The surface that this antibody Fv covers on its target, a bacterial RidA family protein, is mostly loop and rich in acidic side chains. One loop presents neighboring aspartates to the heavy chain. Another, carrying glutamates among hydrophobic residues, lies mainly against the light chain.

Target sequence: MRKAVFTDGASKGDGPYSQGVISGGFVFVSGQGPLDPKTGEILGETIEEQAKLTMDNIKGIVEAAGSSMDDVVKITVYLERMSDFAAFNRVYKTYFDEPFPARTCVQAGLDDILVEIDAVAKIPDEA

Starting design: VH: EVTLKESGPALVKPTQTLTLTCTFSGFELIGSRQIVGWIRQPPGKALEWLANINGIDEKDYNPSLKNRLTISKDTSKNQVVLTMTNMDPVDTATYYCARLSNGTVKVWGQGTMVTVSS VL: DIQMTQSPSSLSASVGDRVTITCLASEDIKLKVAWYQQKPGKAPKLLIYANSYLRSGVPSRFSGSGSGTDYTLTISSLQPEDFATYYCQQRKKLPLTFGGGTKVEIK

All structures and binding effects here are model predictions, and experiments might show something different. Numbering is sequential along each chain, with binder residues marked heavy or light. Each step compares a mutation with the parent sequence, the best design up to that point.

## Step 1: heavy R33N

Heavy R33N, in CDR-H1, is predicted to be very harmful. In the parent sequence, heavy Arg33 rests against target Asp111 and hydrogen bonds with it, involving the backbone of each residue. The mutant cannot be placed reliably on the target, so there are no new contacts to inspect. A long, positive side chain probably suits this acidic loop better than a short, neutral one.

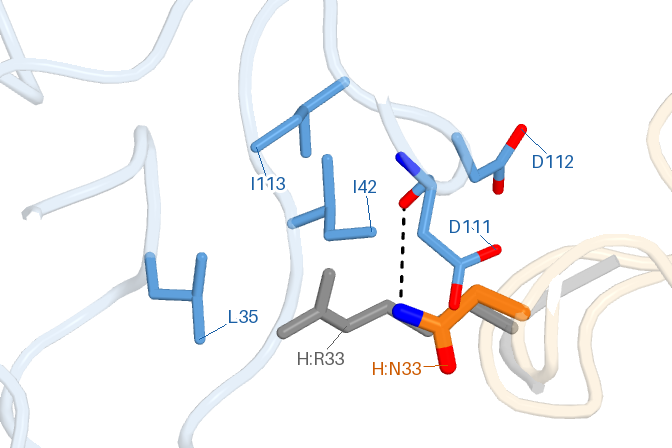
Heavy R33N, with the old side chain in gray, the new one in orange, and target residues including Ile42, Asp111 and Asp112 in blue. The close-ups each come from a single predicted structure, whose polar contacts are dashed; the text goes by what most predictions agree on, which may be fewer bonds.

## Step 2: light R91N

Light R91N, in CDR-L3, brings a predicted gain. Light Arg91 lies against target Glu41 and forms a salt bridge with it. Asparagine makes a hydrogen bond to that glutamate instead, and light Lys32 gains one to the backbone of target Thr39. A compact polar residue may let the surrounding loops settle better, outweighing the lost charge pair. The mutation enters the parent sequence.

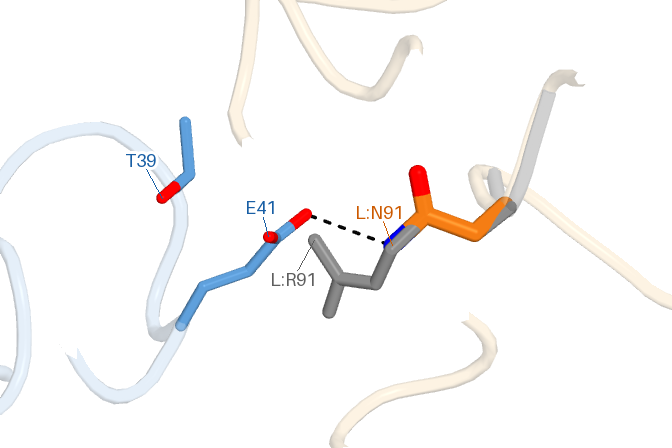
Light R91N with target Thr39 and Glu41.

## Step 3: light Y53L

In CDR-L2, light Y53L gives a predicted loss. Both tyrosine and leucine touch target Leu43, but in the mutant light Ser56 loses contact with target Glu45. Being hydrophobic is apparently not enough here: the shorter, branched leucine may fit this surface less well than a flat ring does. Tyrosine stays.

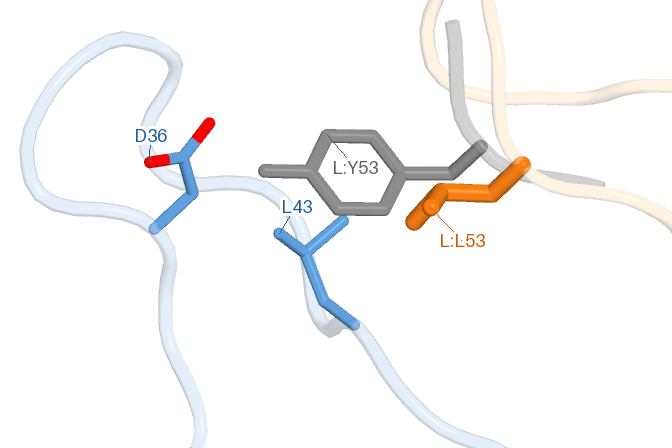
Light Y53L beside target Asp36 and Leu43.

## Step 4: heavy S101D

A large predicted loss follows from heavy S101D in CDR-H3. Heavy Ser101 hydrogen bonds to target Asp112, whereas the mutant yields no dependable model of the complex. Aspartate would put a larger, negative group beside a target carboxylate, so both crowding and repulsion are plausible causes.

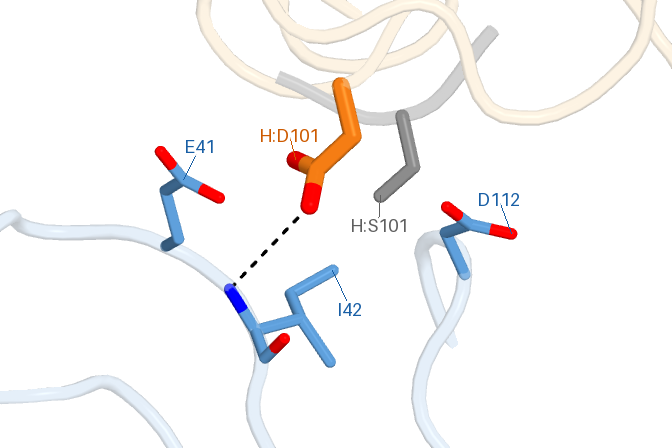
Heavy S101D with target Glu41, Ile42 and Asp112.

## Step 5: heavy Q34M

Heavy Q34M, in CDR-H1, is predicted to be harmless, with no real benefit. Heavy Gln34 leans on target Asp112. Methionine keeps that contact and adds a hydrogen bond from its own backbone to target Asp111. One neutral, flexible side chain seems to serve about as well as the other, and the parent sequence keeps glutamine.

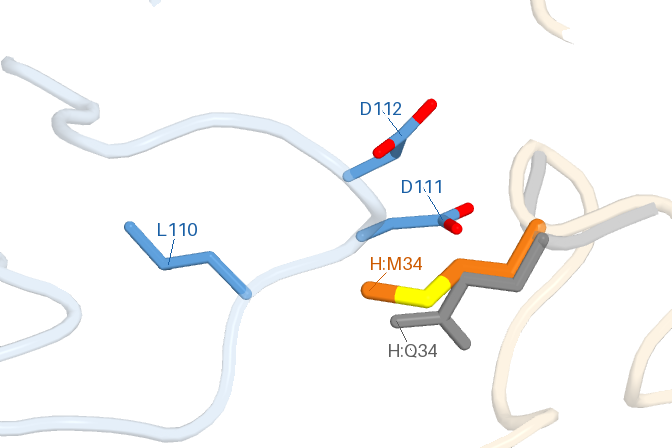
Heavy Q34M near target Leu110, Asp111 and Asp112.

## Step 6: light R55I

Light R55I, in CDR-L2, leaves predicted binding about the same. Light Arg55 both touches target Glu45 and forms a salt bridge with it, while isoleucine retains only the close contact. The charge pair therefore seems to contribute little, as often happens where water competes for both partners. The mutation is not carried forward.

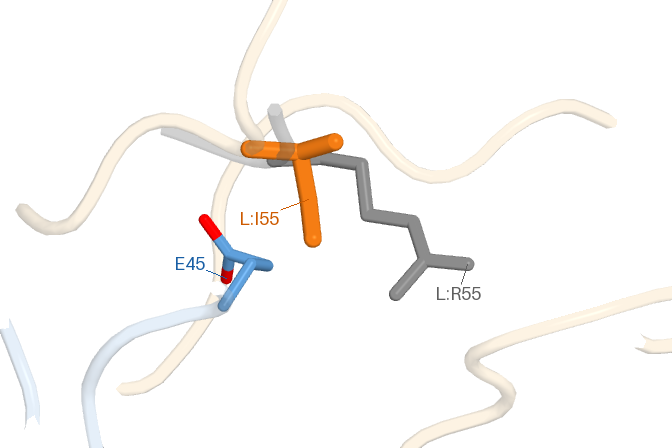
Light R55I with target Glu45.

## Step 7: heavy Q34H

The prediction for heavy Q34H is neutral. Like glutamine, histidine sits against target Asp112. It also touches target Asp111 and hydrogen bonds to that residue and to the backbone of Asp112. Extra contacts need not improve a design, since new hydrogen bonds may only repay the cost of removing water from polar groups. The parent sequence is unchanged.

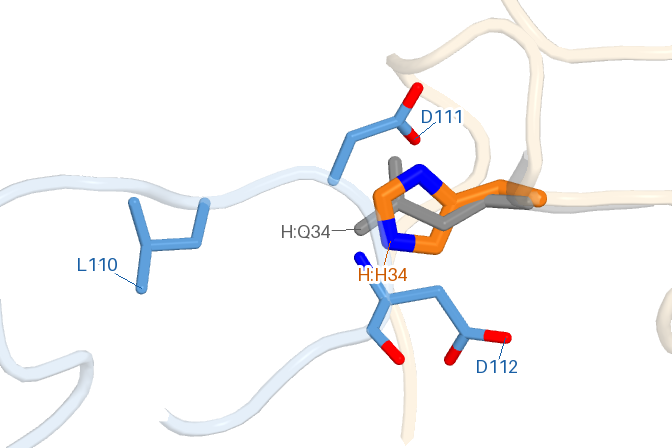
Heavy Q34H beside target Leu110, Asp111 and Asp112.

## Step 8: light Y53M

Light Y53M is predicted to be harmless, about level with the parent sequence. Methionine meets target Leu43 as tyrosine does, which suggests that neither the ring nor the hydroxyl is essential. Its unbranched chain may reach along the surface more easily than leucine can. With no advantage to the change, tyrosine remains.

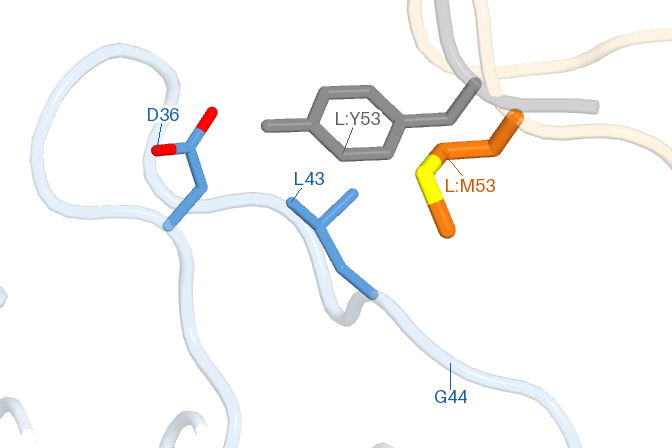
Light Y53M with target Asp36, Leu43 and Gly44.

## Step 9: heavy R33H

Heavy R33H produces a large predicted loss. Histidine still lies against target Asp111 and hydrogen bonds to it, though arginine's bond to the backbone of that residue is gone. It also touches target Ile42, and light Tyr49 gains a hydrogen bond to target Glu45. These contacts hardly explain so large a drop. Histidine is mostly uncharged at neutral pH, so the missing positive charge is a likely cause.

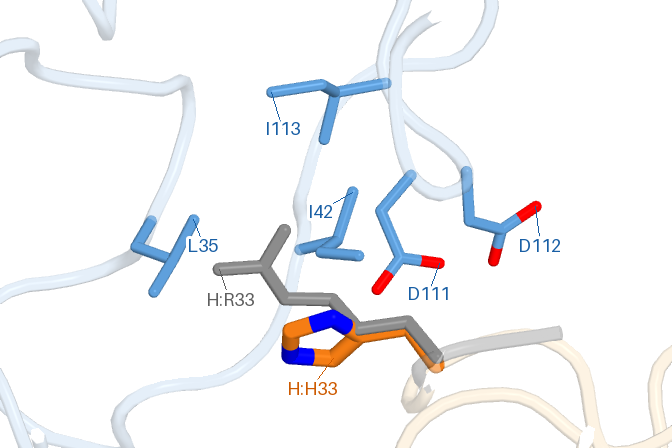
Heavy R33H among target Leu35, Ile42, Asp111 and Asp112.

## Step 10: heavy S32F

Heavy S32F, in CDR-H1, brings neither a predicted gain nor a loss. Heavy Ser32 hydrogen bonds to target Asp111 through its backbone and its hydroxyl, and phenylalanine keeps the backbone bond. Elsewhere, light Ala50 gains contact with target Glu41 while light Ser56 loses contact with target Glu45. The hydroxyl appears dispensable, but the ring offers no benefit, and serine stays.

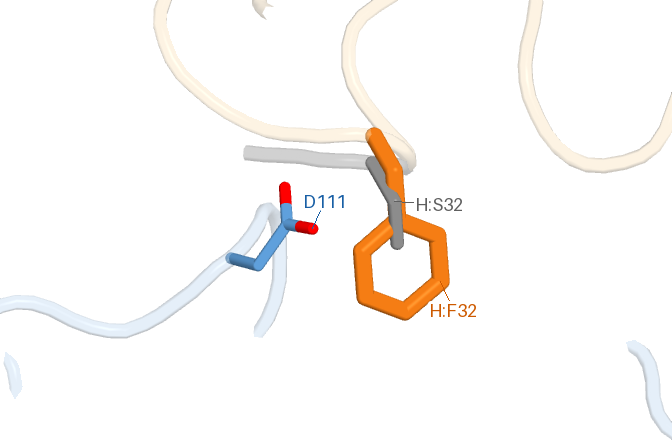
Heavy S32F with target Asp111.

## Step 11: heavy S101F

Heavy S101F is predicted to be severely harmful. Phenylalanine has no hydroxyl to reproduce serine's hydrogen bond to target Asp112, and the mutant's position on the target is too uncertain to read. Since an acidic and an aromatic replacement both fare badly, this site probably needs a small, uncharged polar residue.

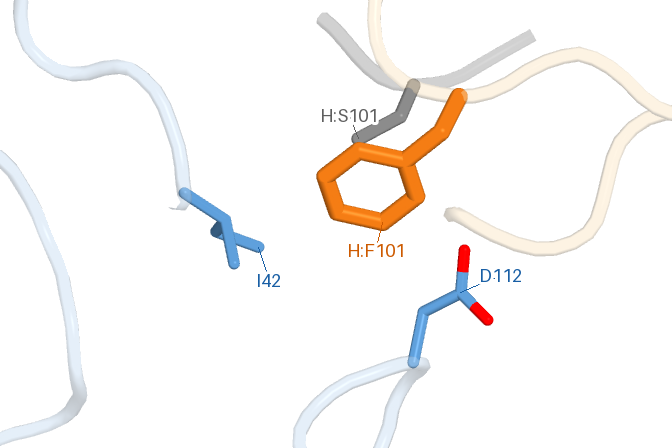
Heavy S101F near target Ile42 and Asp112.

## Step 12: light N91H

Light N91H comes out as a predicted loss. Histidine preserves asparagine's hydrogen bond to target Glu41, but the surroundings change. Light Lys32 now meets Glu41 and forms a salt bridge with it, heavy Arg33 touches target Ile42, and light Tyr49 loses its contact with target Leu43. The bulkier ring may shift the interface at the expense of useful hydrophobic packing, consistent with asparagine also outperforming arginine here.

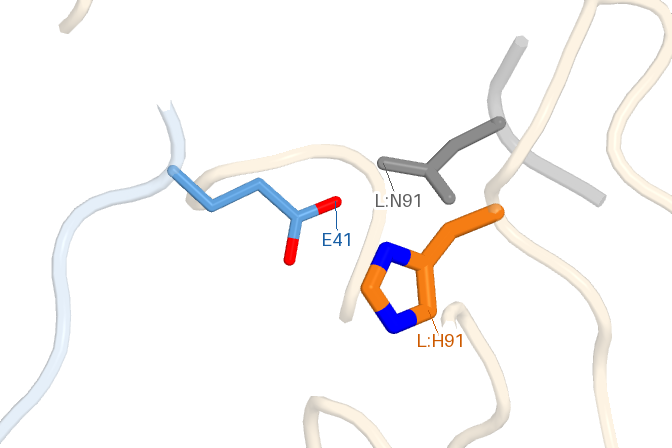
Light N91H with target Glu41.

## Step 13: heavy G31N

For heavy G31N, in CDR-H1, the predicted loss is large. Heavy Gly31 only grazes target Asp111. Asparagine makes fuller contact, but neighboring heavy Ser32 loses its backbone hydrogen bond to that aspartate. Glycine fits tight spaces and allows unusual backbone angles, so it may permit the loop shape that this bond requires.

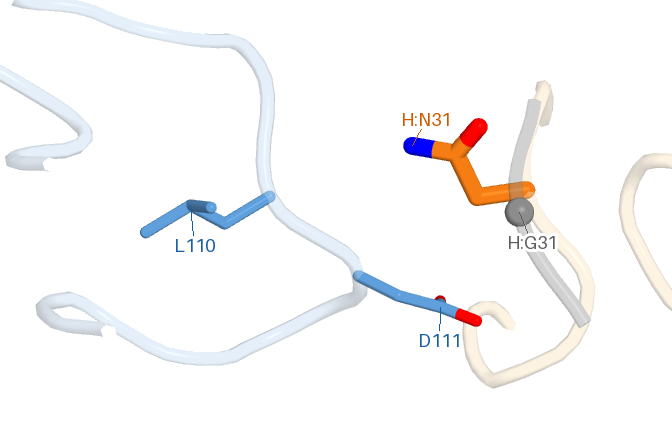
Heavy G31N beside target Leu110 and Asp111.

## Step 14: heavy R33N

Heavy R33N, now made in a parent sequence carrying light Asn91, is again predicted to be very harmful. This time the contacts can be read, and asparagine shows the same kinds of packing and backbone hydrogen bonding with target Asp111 as arginine. The contacts thus do not explain the result. Longer-range attraction between arginine and the acidic loop could account for both this loss and the one with histidine.

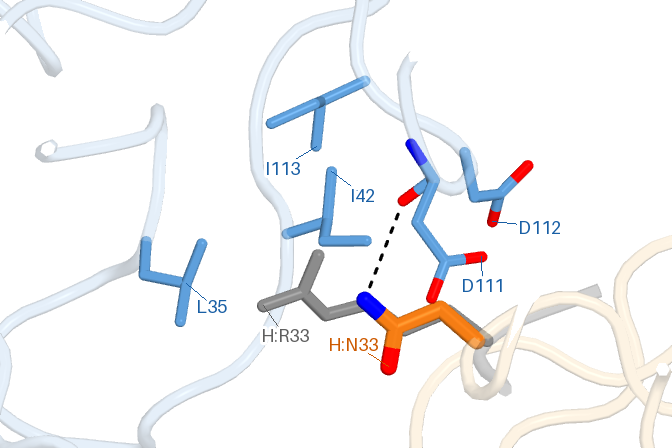
Heavy R33N with target Ile42, Asp111, Asp112 and Ile113.

## Step 15: heavy Q34R

Heavy Q34R is predicted to be helpful. Arginine keeps glutamine's contact with target Asp112, forms salt bridges with target Glu80 and Asp112, and hydrogen bonds to the backbone of target Leu110. Methionine and histidine make no real difference here, so the benefit probably comes from positive charge combined with the reach to deliver it. The parent sequence now carries heavy Q34R along with light R91N.

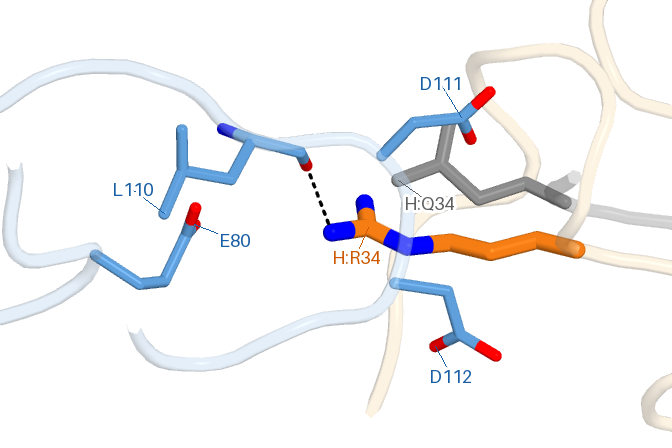
Heavy Q34R among target Glu80, Leu110, Asp111 and Asp112.

## Step 16: heavy S32K

Predicted binding is essentially unchanged by heavy S32K. Lysine, like phenylalanine, loses serine's side-chain hydrogen bond to target Asp111 and retains the backbone one. It forms no salt bridge. This position seems to work through its main chain, and merely adding positive charge near an acidic loop is not enough. Serine is retained.

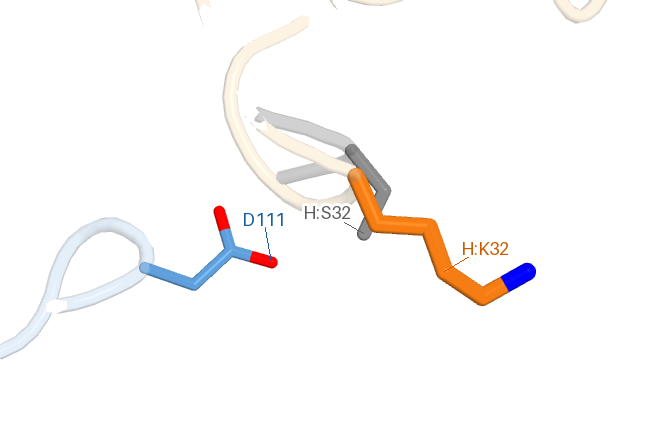
Heavy S32K with target Asp111.

## Step 17: light Y53W

Light Y53W yields a predicted gain. Where tyrosine rests on target Leu43, tryptophan also covers target Gly44 and extends to Glu49 and Leu53 in a target helix. Light Tyr49, a framework residue, gains packing and a hydrogen bond with target Glu45, while light Arg55 loses its salt bridge to that glutamate. The broader ring probably buries more surface, and step 6 suggests that the lost bridge costs little. The mutation is kept.

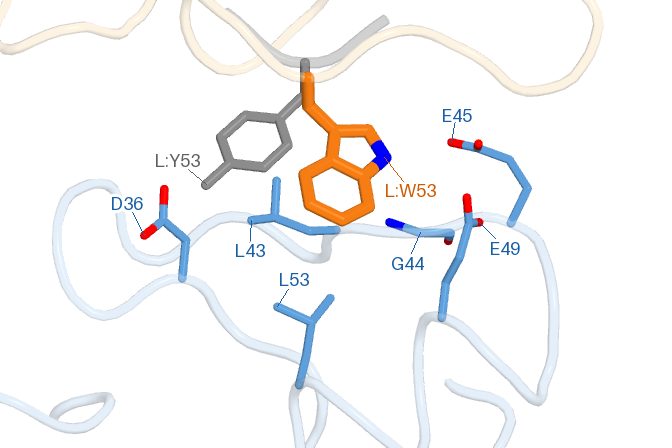
Light Y53W with target Leu43, Gly44, Glu45, Glu49 and Leu53.

## The resulting design

The best design of the series combines light R91N, heavy Q34R and light Y53W. Together they give a large predicted gain over the starting design, with a confidently modelled interface.

Final design: VH: EVTLKESGPALVKPTQTLTLTCTFSGFELIGSRRIVGWIRQPPGKALEWLANINGIDEKDYNPSLKNRLTISKDTSKNQVVLTMTNMDPVDTATYYCARLSNGTVKVWGQGTMVTVSS VL: DIQMTQSPSSLSASVGDRVTITCLASEDIKLKVAWYQQKPGKAPKLLIYANSWLRSGVPSRFSGSGSGTDYTLTISSLQPEDFATYYCQQNKKLPLTFGGGTKVEIK

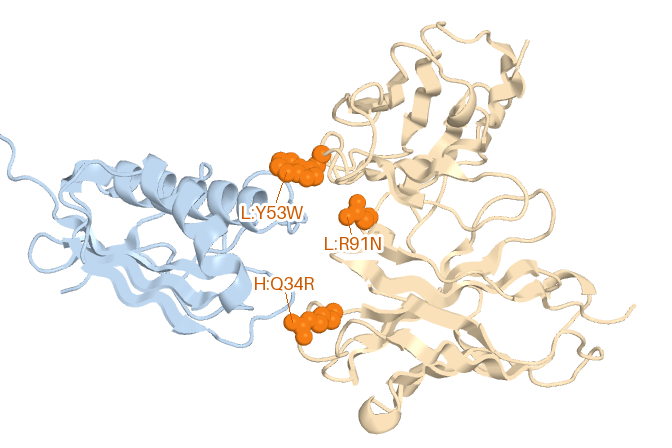
The whole final complex, with the target in pale blue, the binder in pale orange, and the side chains that differ from the start as orange spheres.

## What this target wants

At target Asp111 and Asp112, the predictions favor well-placed arginines supported by backbone hydrogen bonds. Heavy Arg33 engages Asp111, while heavy Arg34 and the unvaried heavy Arg99 form salt bridges with Asp112. The bridge from heavy Arg34 to target Glu80 is absent from the final model, so it is less certain. Heavy position 32 tolerates quite different side chains, but glycine is favored at heavy position 31 and serine at heavy position 101. That serine's hydrogen bond is also missing from the final model, so its small size may matter most.

Along the target loop from Lys38 to Glu45, the predictions favor shape and packing over charge pairing. A compact polar asparagine at light position 91 suits target Glu41, and a broad tryptophan at light position 53 spans target Leu43 and the nearby helix. Heavy Asn102 and light Tyr49, both unvaried, hydrogen bond to the loop's backbone, while the charge at light position 55 appears optional.

The changes to avoid, by these predictions, are shorter neutral replacements for heavy Arg33, larger residues in place of heavy Gly31 or Ser101, bulk at light position 91, and leucine at light position 53.